An isoleucine on a β-strand, with a loop proline close by and acidic side chains around it, marks a site on the target, a Dabb family protein from Actinomycetes. The binder is a nanobody. All structures and outcomes here are computed predictions, and none has been measured in an experiment.

Target sequence: MFHHIMRFSLQDGLTVAERDEVCRQIRSLVDLPMVISSSVCQDLGNPANGFSHTAIVLFEGSADYLSYLTDPDHAVIIDFVIPRWKKAMFCDASDEFDPTLYDRIRKTISEMASTPKIIEHIAAITA

Starting nanobody: QVQLQESGGGLVQPGGSLRLSCAASGTNLALGRTGWYRQAPGKERELVASISSNGKAYYAESVEGRFTISRDNVKNTLYLQMNSLKPEDTAMYYCRDLLTESWGQGTQVTVSS

This is the structural model for those sequences.
């Protein structure tokens, strides 16, 4: 089981409809064949941390997550979602305990189909 | 306790049809991805079809157009309609709930003349 956990807040000035669409897009990741489930919920961590939402995307294993990172349909979704995030924290967890996995994930992220501007924005908003 | 119970396997001639069922208890199949896998003698277990929580189906290339996966959320039951069966489809068929990492015991499908 590979857990892709994201805590985030949304850009100021989004309408209710725009906020709802961000959540629907994240939930639609479940339609990718390597995804077990995708959820978006209220973040109930300390409010001082500045997150409003928690998303969890589940995969059977790390190979599925690596395939997901370079999937073109994933890229379309994150190209919509990421510009609408203000602050984010990523917490990936695997029950494999593979010491090579972190470096393989970082390498695979550099191969994502998303535009360089989206990748730069991810870095800019990440805590 | 998660339990997955397959049924509907059997002996069928080439070109025939079977419908497999997987009744689930201790889990809600609609919460995550569920699927059918098969294992032929001497081969590794392989994905046949899966269905997302939204009902979107995915098929292995070897069965696309011949097999249909579906889920009845009221009965908490996963189905596999298998049409135009070939001898190559002979295998033990397993139901899987990926969210709970659960397998059924399997049901045998044998396609021979």
């Amino acid at each position: 089981m590979f857990h892709h956990i994201m805590r985030f807040s949304l850009q100021d000035g989004l309408t209710v409809a725009e906020r709802d669409e961000v959540c629907r897009q994240i939930r639609s990741l479940v339609d990718l064949p390597m995804v077990i489930s995708s959820s978006v919920c209220q973040d109930l961590g300390n409010p001082a941390n500045g997150f409003s939402h928690t998303a969890i995307v589940l995969f059977e294993g790390s190979a599925d997550y690596l395939s997901y990172l370079t999937d073109p349909d994933h890229a379309v979704i994150i190209d919509f979602v990421i510009p609408r995030w203000k602050k984010a924290m990523f917490c990936d967890a695997s029950d494999e305990f593979d010491p090579t996995l972190y470096d393989r994930i970082r390498k695979t992220i550099s191969e994502m189909a998303s535009t360089p501007k989206i990748i730069e924005h991810i870095a800019a908003i990440t805590a | 306790q998660v339990q997955l119970q397959e049924s509907g396997g059997g002996l069928v001639q080439p070109g025939g049809s079977l419908r497999l069922s997987c009744a689930a208890s201790g889990t809600n199949l609609a919460l995550g991805r569920t699927g059918w896998y098969r294992q032929a003698p001497g081969k590794e277990r392989e994905l046949v079809a899966s269905i997302s929580s939204n009902g979107k189906a995915y098929y292995a290339e070897s069965v696309e157009g011949r097999f249909t996966i579906s889920r009845d959320n009221v009965k908490n039951t996963l189905y596999l309609q298998m049409n135009s069966l070939k001898p190559e489809d002979t295998a033990m068929y397993y139901c899987r709930d990926l969210l709970t990492e659960s397998w059924g015991q399997g049901t045998q499908v044998t396609v021979s003349s």

Numbering is sequential along each chain and follows no antibody scheme. At the start, the nanobody's CDR1 lies against the target's stretch from Val30 to Ile36, CDR2 meets target Asp31 and Pro33, and CDR3 reaches target Met1, Ile36 and Glu60. Each mutant is made from, and compared with, the best design so far, called the incumbent.

Problem: Arg96, in the binder's CDR3, forms a salt bridge with target Glu60. What does R96H do?

Solution: The mutant ranks far worse and is dropped. No reliable binding arrangement is predicted. Histidine is shorter than arginine and mostly uncharged at neutral pH, so it probably cannot maintain the bridge.

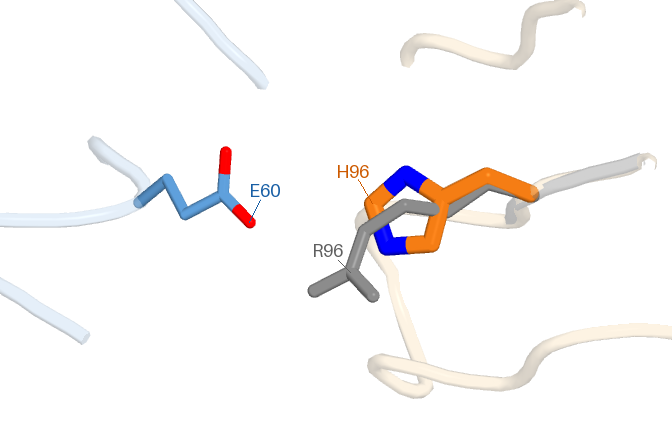
R96H near target Glu60, with the mutant laid onto the earlier pose, the old side chain in gray, the new one in orange and the target in blue. Each close-up shows one of several predicted models, with close polar atoms joined by dashes; the description keeps to bonds found in a majority of the models.

Problem: The binder's Leu99, also in CDR3, rests against target Ile36. How does L99I fare?

Solution: It ranks about level, and Leu99 stays. Isoleucine keeps the contact with Ile36, suggesting that either hydrophobic shape fits here. Binder Glu101 also ceases to sit near the like charge of target Asp95, with no evident net benefit.

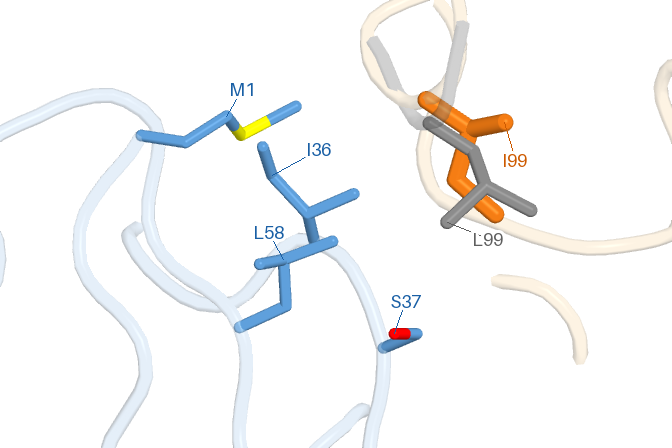
L99I with target Met1, Ile36, Ser37 and Leu58.

Problem: Binder Arg33, in CDR1, hydrogen-bonds to the backbone of target Val30, Leu32, Pro33 and Val35. It also lies against target Pro33 and Ile36, and shares a main-chain hydrogen bond with the latter. What follows from R33L?

Solution: This replacement underperforms badly in silico, so Arg33 is kept. The nanobody can no longer be placed with confidence. Arginine's guanidinium group can donate hydrogen bonds to a cluster of backbone carbonyls, and leucine's side chain has no donors, which likely explains the loss.

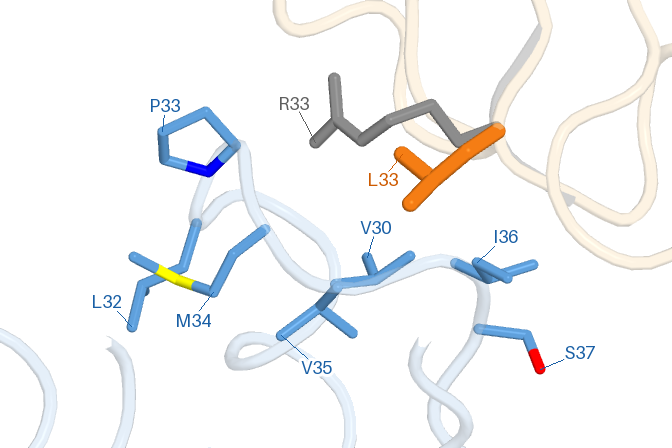
R33L, laid onto the earlier pose, with target Val30 and Leu32 through Ser37.

Problem: Gly32 of the binder's CDR1 only grazes target Ile36. Where does G32D rank?

Solution: It comes out far behind in the prediction and is discarded. No dependable complex emerges, and so faint an original contact does not explain why. The loop may need glycine's flexibility or small size, or a carboxylate may be unwelcome beside the hydrophobic Ile36.

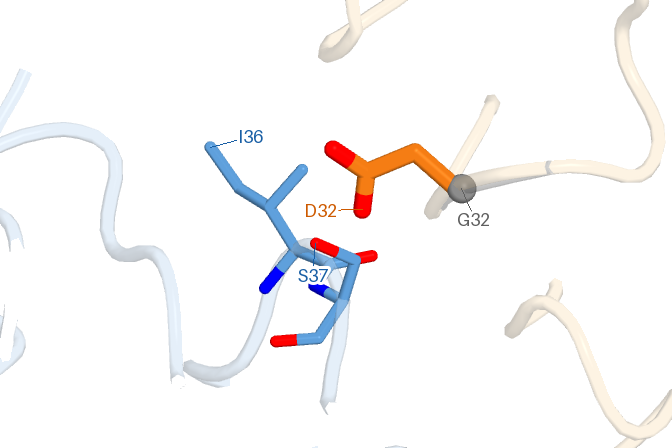
G32D, laid onto the earlier pose, beside target Ile36 and Ser37.

Problem: Binder Tyr58, in CDR2, leans on target Pro33, while binder Glu101, in CDR3, touches target Met1 and lies near target Asp95. What happens with Y58F and E101R together?

Solution: The pair ranks better, and both replacements enter the incumbent. Phe58 still covers Pro33, and Arg101 keeps the Met1 contact while adding a salt bridge to Asp95. Turning a repulsion into an attraction is a plausible reason, but the replacements arrive together and neither can be credited alone.

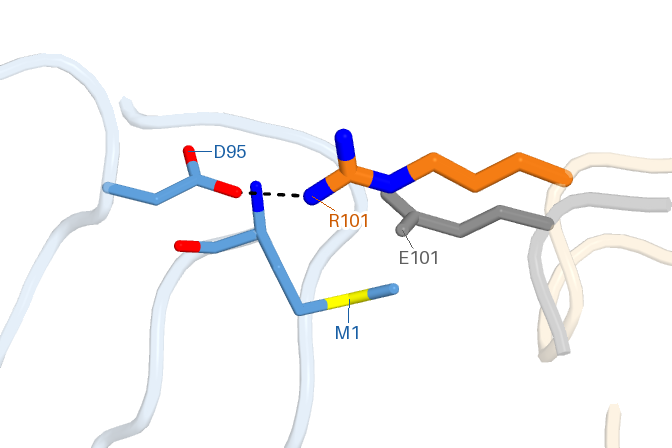
E101R with target Met1 and Asp95.

Problem: The binder's Phe58 now sits against target Pro33. How does F58I compare?

Solution: The mutant falls far behind the incumbent, which keeps Phe58. Its position on the target becomes uncertain. Aromatic faces stack well on proline rings, and a smaller, branched side chain probably cannot supply the flat surface that phenylalanine and tyrosine share.

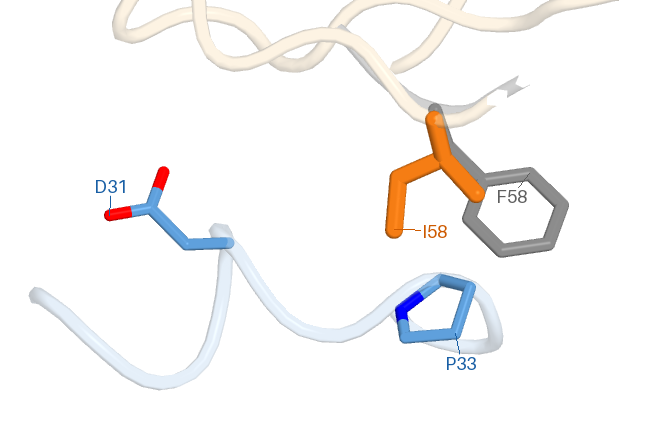
F58I with target Asp31 and Pro33.

Problem: In the incumbent, Asn54 of CDR2 contacts target Val30. What is the effect of N54K?

Solution: It ranks far worse, and Asn54 remains. The prediction settles on no trustworthy pose. A long, flexible lysine may fit this part of the loop less well than a compact amide, though the contacts do not establish the cause.

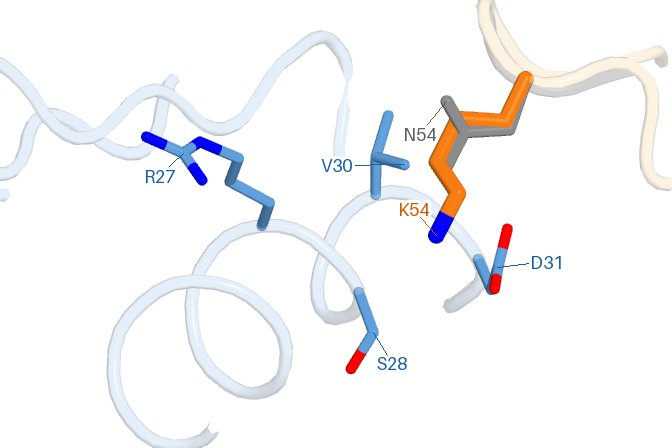
N54K with target Arg27, Ser28, Val30 and Asp31.

Problem: Binder Arg96 still pairs with target Glu60. What does R96K bring?

Solution: The mutant outperforms the incumbent in silico, and Lys96 is carried forward. The salt bridge survives, which, set beside the histidine result, suggests that a positive charge with enough reach matters. The contacts do not show why lysine does better than arginine.

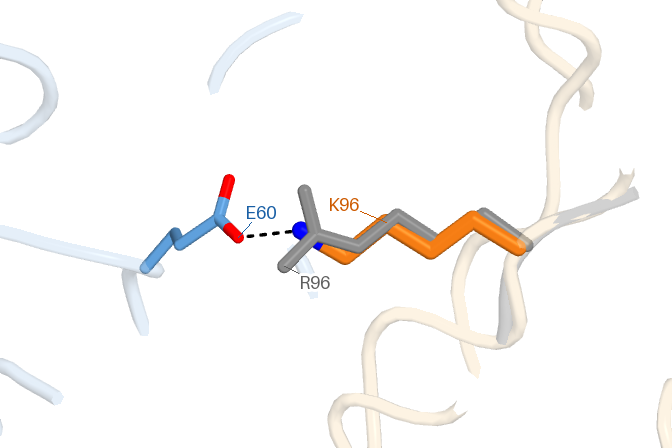
R96K with target Glu60.

Problem: In the binder's CDR3, Leu98 presses on target Ile36, and Arg101 touches target Met1 and bridges to target Asp95. How do L98I and R101N fare together?

Solution: They come out far behind, and neither is kept. The complex is no longer predicted with confidence. Asparagine cannot form the salt bridge, and isoleucine's branching next to the backbone may spoil the fit against Ile36. Either change, or both, could be responsible.

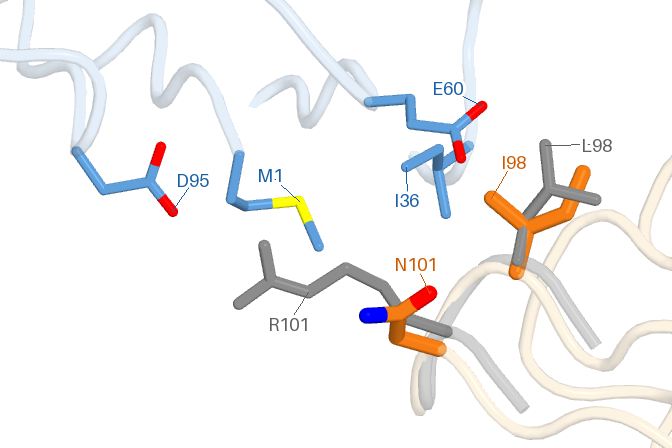
L98I and R101N with target Met1, Ile36, Glu60 and Asp95.

Problem: Ser53, in the binder's CDR2, makes only glancing contact with target Val30. What comes of S53P?

Solution: This mutant ranks far better and becomes the incumbent. Pro53 nestles against Val30, putting a nonpolar ring where a small polar side chain offered little. Proline also restricts the backbone, so it may help hold CDR2 in a shape that suits the target.

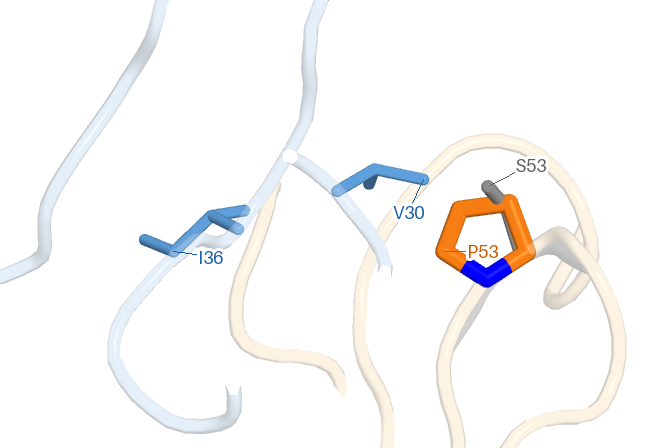
S53P with target Val30 and Ile36.

Problem: With Pro53 beside it, binder Asn54 now touches target Asp31 and hydrogen-bonds to it. How does N54K do in this setting?

Solution: It underperforms in silico, and Asn54 is retained. This time there is a pose, in which Lys54 lies against target Val30 and the contacts with Asp31 are gone. The lost hydrogen bond is a likely cost, and lysine makes no salt bridge to offset it, despite the acid nearby.

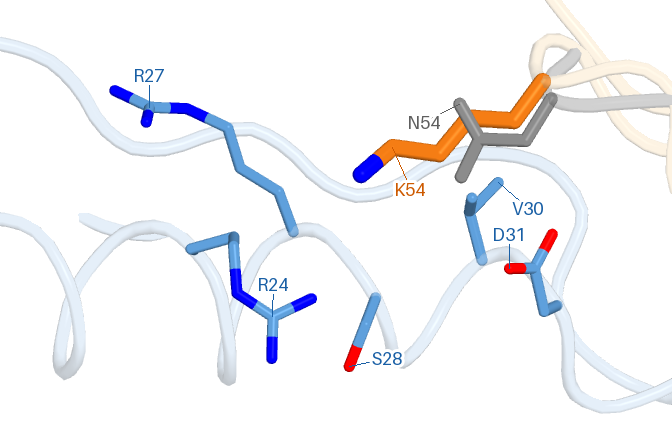
N54K with target Arg24, Arg27, Ser28, Val30 and Asp31.

Problem: Binder Arg33 still bonds to the target backbone between Val30 and Ile36, and binder Leu98 rests on target Ile36. What results from R33L combined with L98Y?

Solution: The double mutant ranks far worse and is set aside. It has no convincing placement on the target. R33L alone has the same effect in the starting design, so losing arginine's hydrogen bonds is probably enough, and little can be learned about Tyr98.

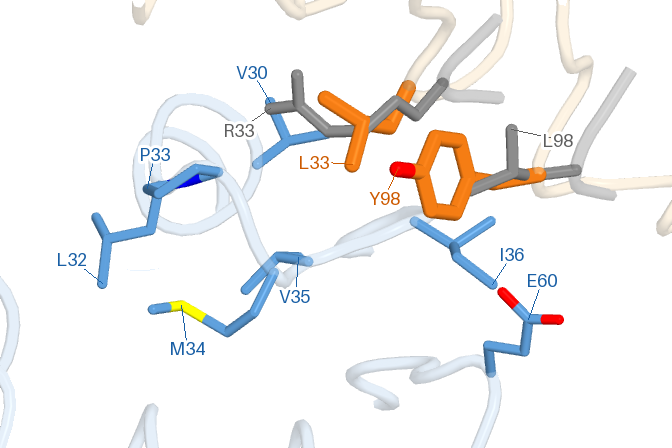
R33L and L98Y with target Val30, Leu32 through Ile36, and Glu60.

Problem: Binder Asn54 keeps its contact and hydrogen bond with target Asp31. Where does N54R land?

Solution: The prediction is essentially a tie, so the incumbent stands. Arg54 forms a salt bridge with Asp31 and lies along target Ser28, Val30 and Asp31. Positive charge alone therefore seems not to be lysine's trouble. Arginine may break even because it preserves a polar link to Asp31, though its broader contact brings no clear gain.

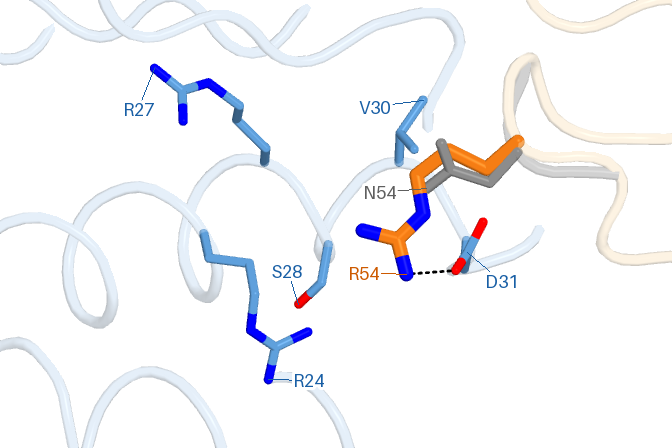
N54R with target Arg24, Arg27, Ser28, Val30 and Asp31.

Problem: Binder Phe58 covers target Pro33, and binder Leu98 meets target Ile36. What is the outcome of F58Y with L98P?

Solution: The pair comes out behind in the prediction and is not adopted. Both new residues keep the same partners, while binder Arg33 trades its hydrogen bond to the backbone of target Pro33 for one to that of target Asp31. Proline may reshape CDR3, or the added hydroxyl may shift the fit, but the effects cannot be separated.

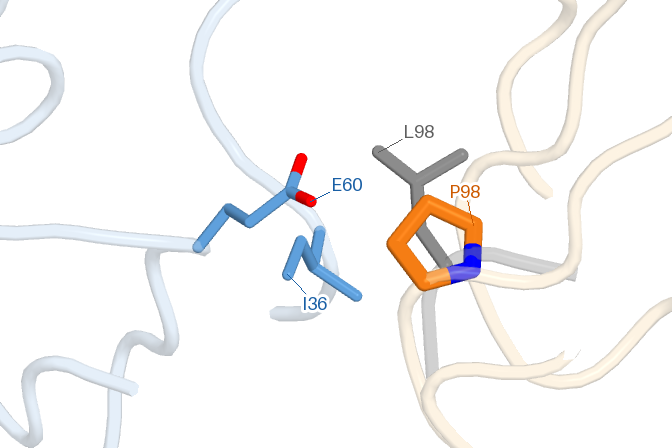
L98P with target Ile36 and Glu60.

Problem: Binder Lys96 makes the salt bridge to target Glu60. How does K96Q rank?

Solution: It ranks worse, leaving Lys96 in place. Gln96 scarcely reaches Glu60. Glutamine is polar but neutral, so the result supports the inference that this position benefits from a full positive charge.

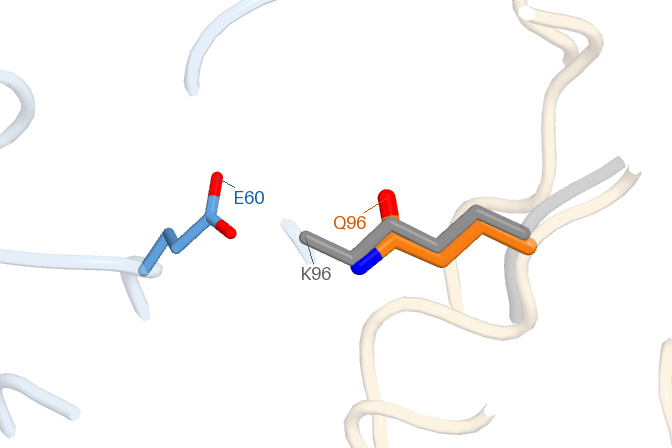
K96Q with target Glu60.

Problem: Leu31, in the binder's CDR1, just brushes target Ser37. What does L31M change?

Solution: The ranking hardly moves, and Leu31 stays. Met31 has the same marginal contact with Ser37, so the position probably lies too far out for this conservative replacement to matter.

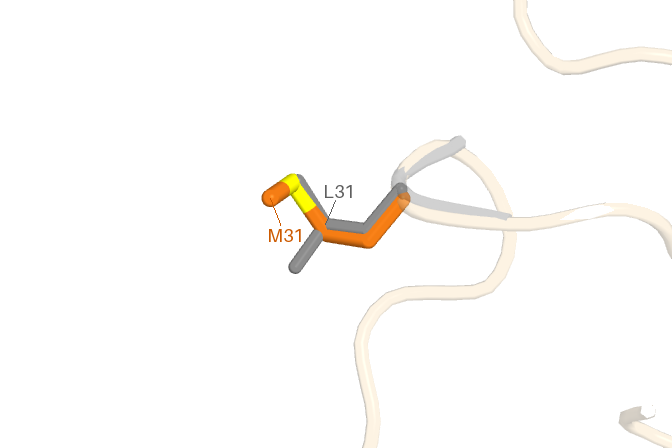
L31M, with no target residue close enough to be drawn.

The best design overall carries S53P, Y58F, R96K and E101R. It ranks far better than the starting nanobody, and its interface is predicted with confidence.

Final nanobody: QVQLQESGGGLVQPGGSLRLSCAASGTNLALGRTGWYRQAPGKERELVASISPNGKAFYAESVEGRFTISRDNVKNTLYLQMNSLKPEDTAMYYCKDLLTRSWGQGTQVTVSS

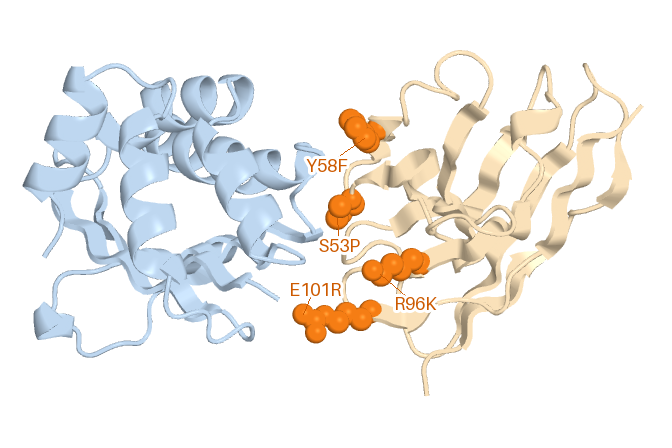
The whole final complex, with the target in pale blue, the binder in pale orange and the side chains that differ from the start as orange spheres.

Against this target, the predictions favor a binder with arginine at position 33, donating hydrogen bonds to the target backbone from Val30 to Val35. Around it they favor nonpolar contacts: proline at 53 against target Val30, an aromatic ring at 58 on target Pro33, and aliphatic side chains at 98 and 99 on target Ile36. Leucine and isoleucine serve about equally at 99. Leucine is the safest choice at 98, although that position is never varied alone.

The target's acids are best matched with complementary partners. Binder position 96 needs a positive charge for target Glu60, with lysine ahead of arginine. Position 54 does best with a polar link to target Asp31, from asparagine or arginine, alongside the contacts of binder Ser52 and Lys56, which go untested. Arginine at 101 pairs with target Asp95, though its support comes only from double mutants.

The predictions argue against leucine at binder position 33, aspartate in place of Gly32, isoleucine at 58, lysine at 54, and histidine or glutamine at 96.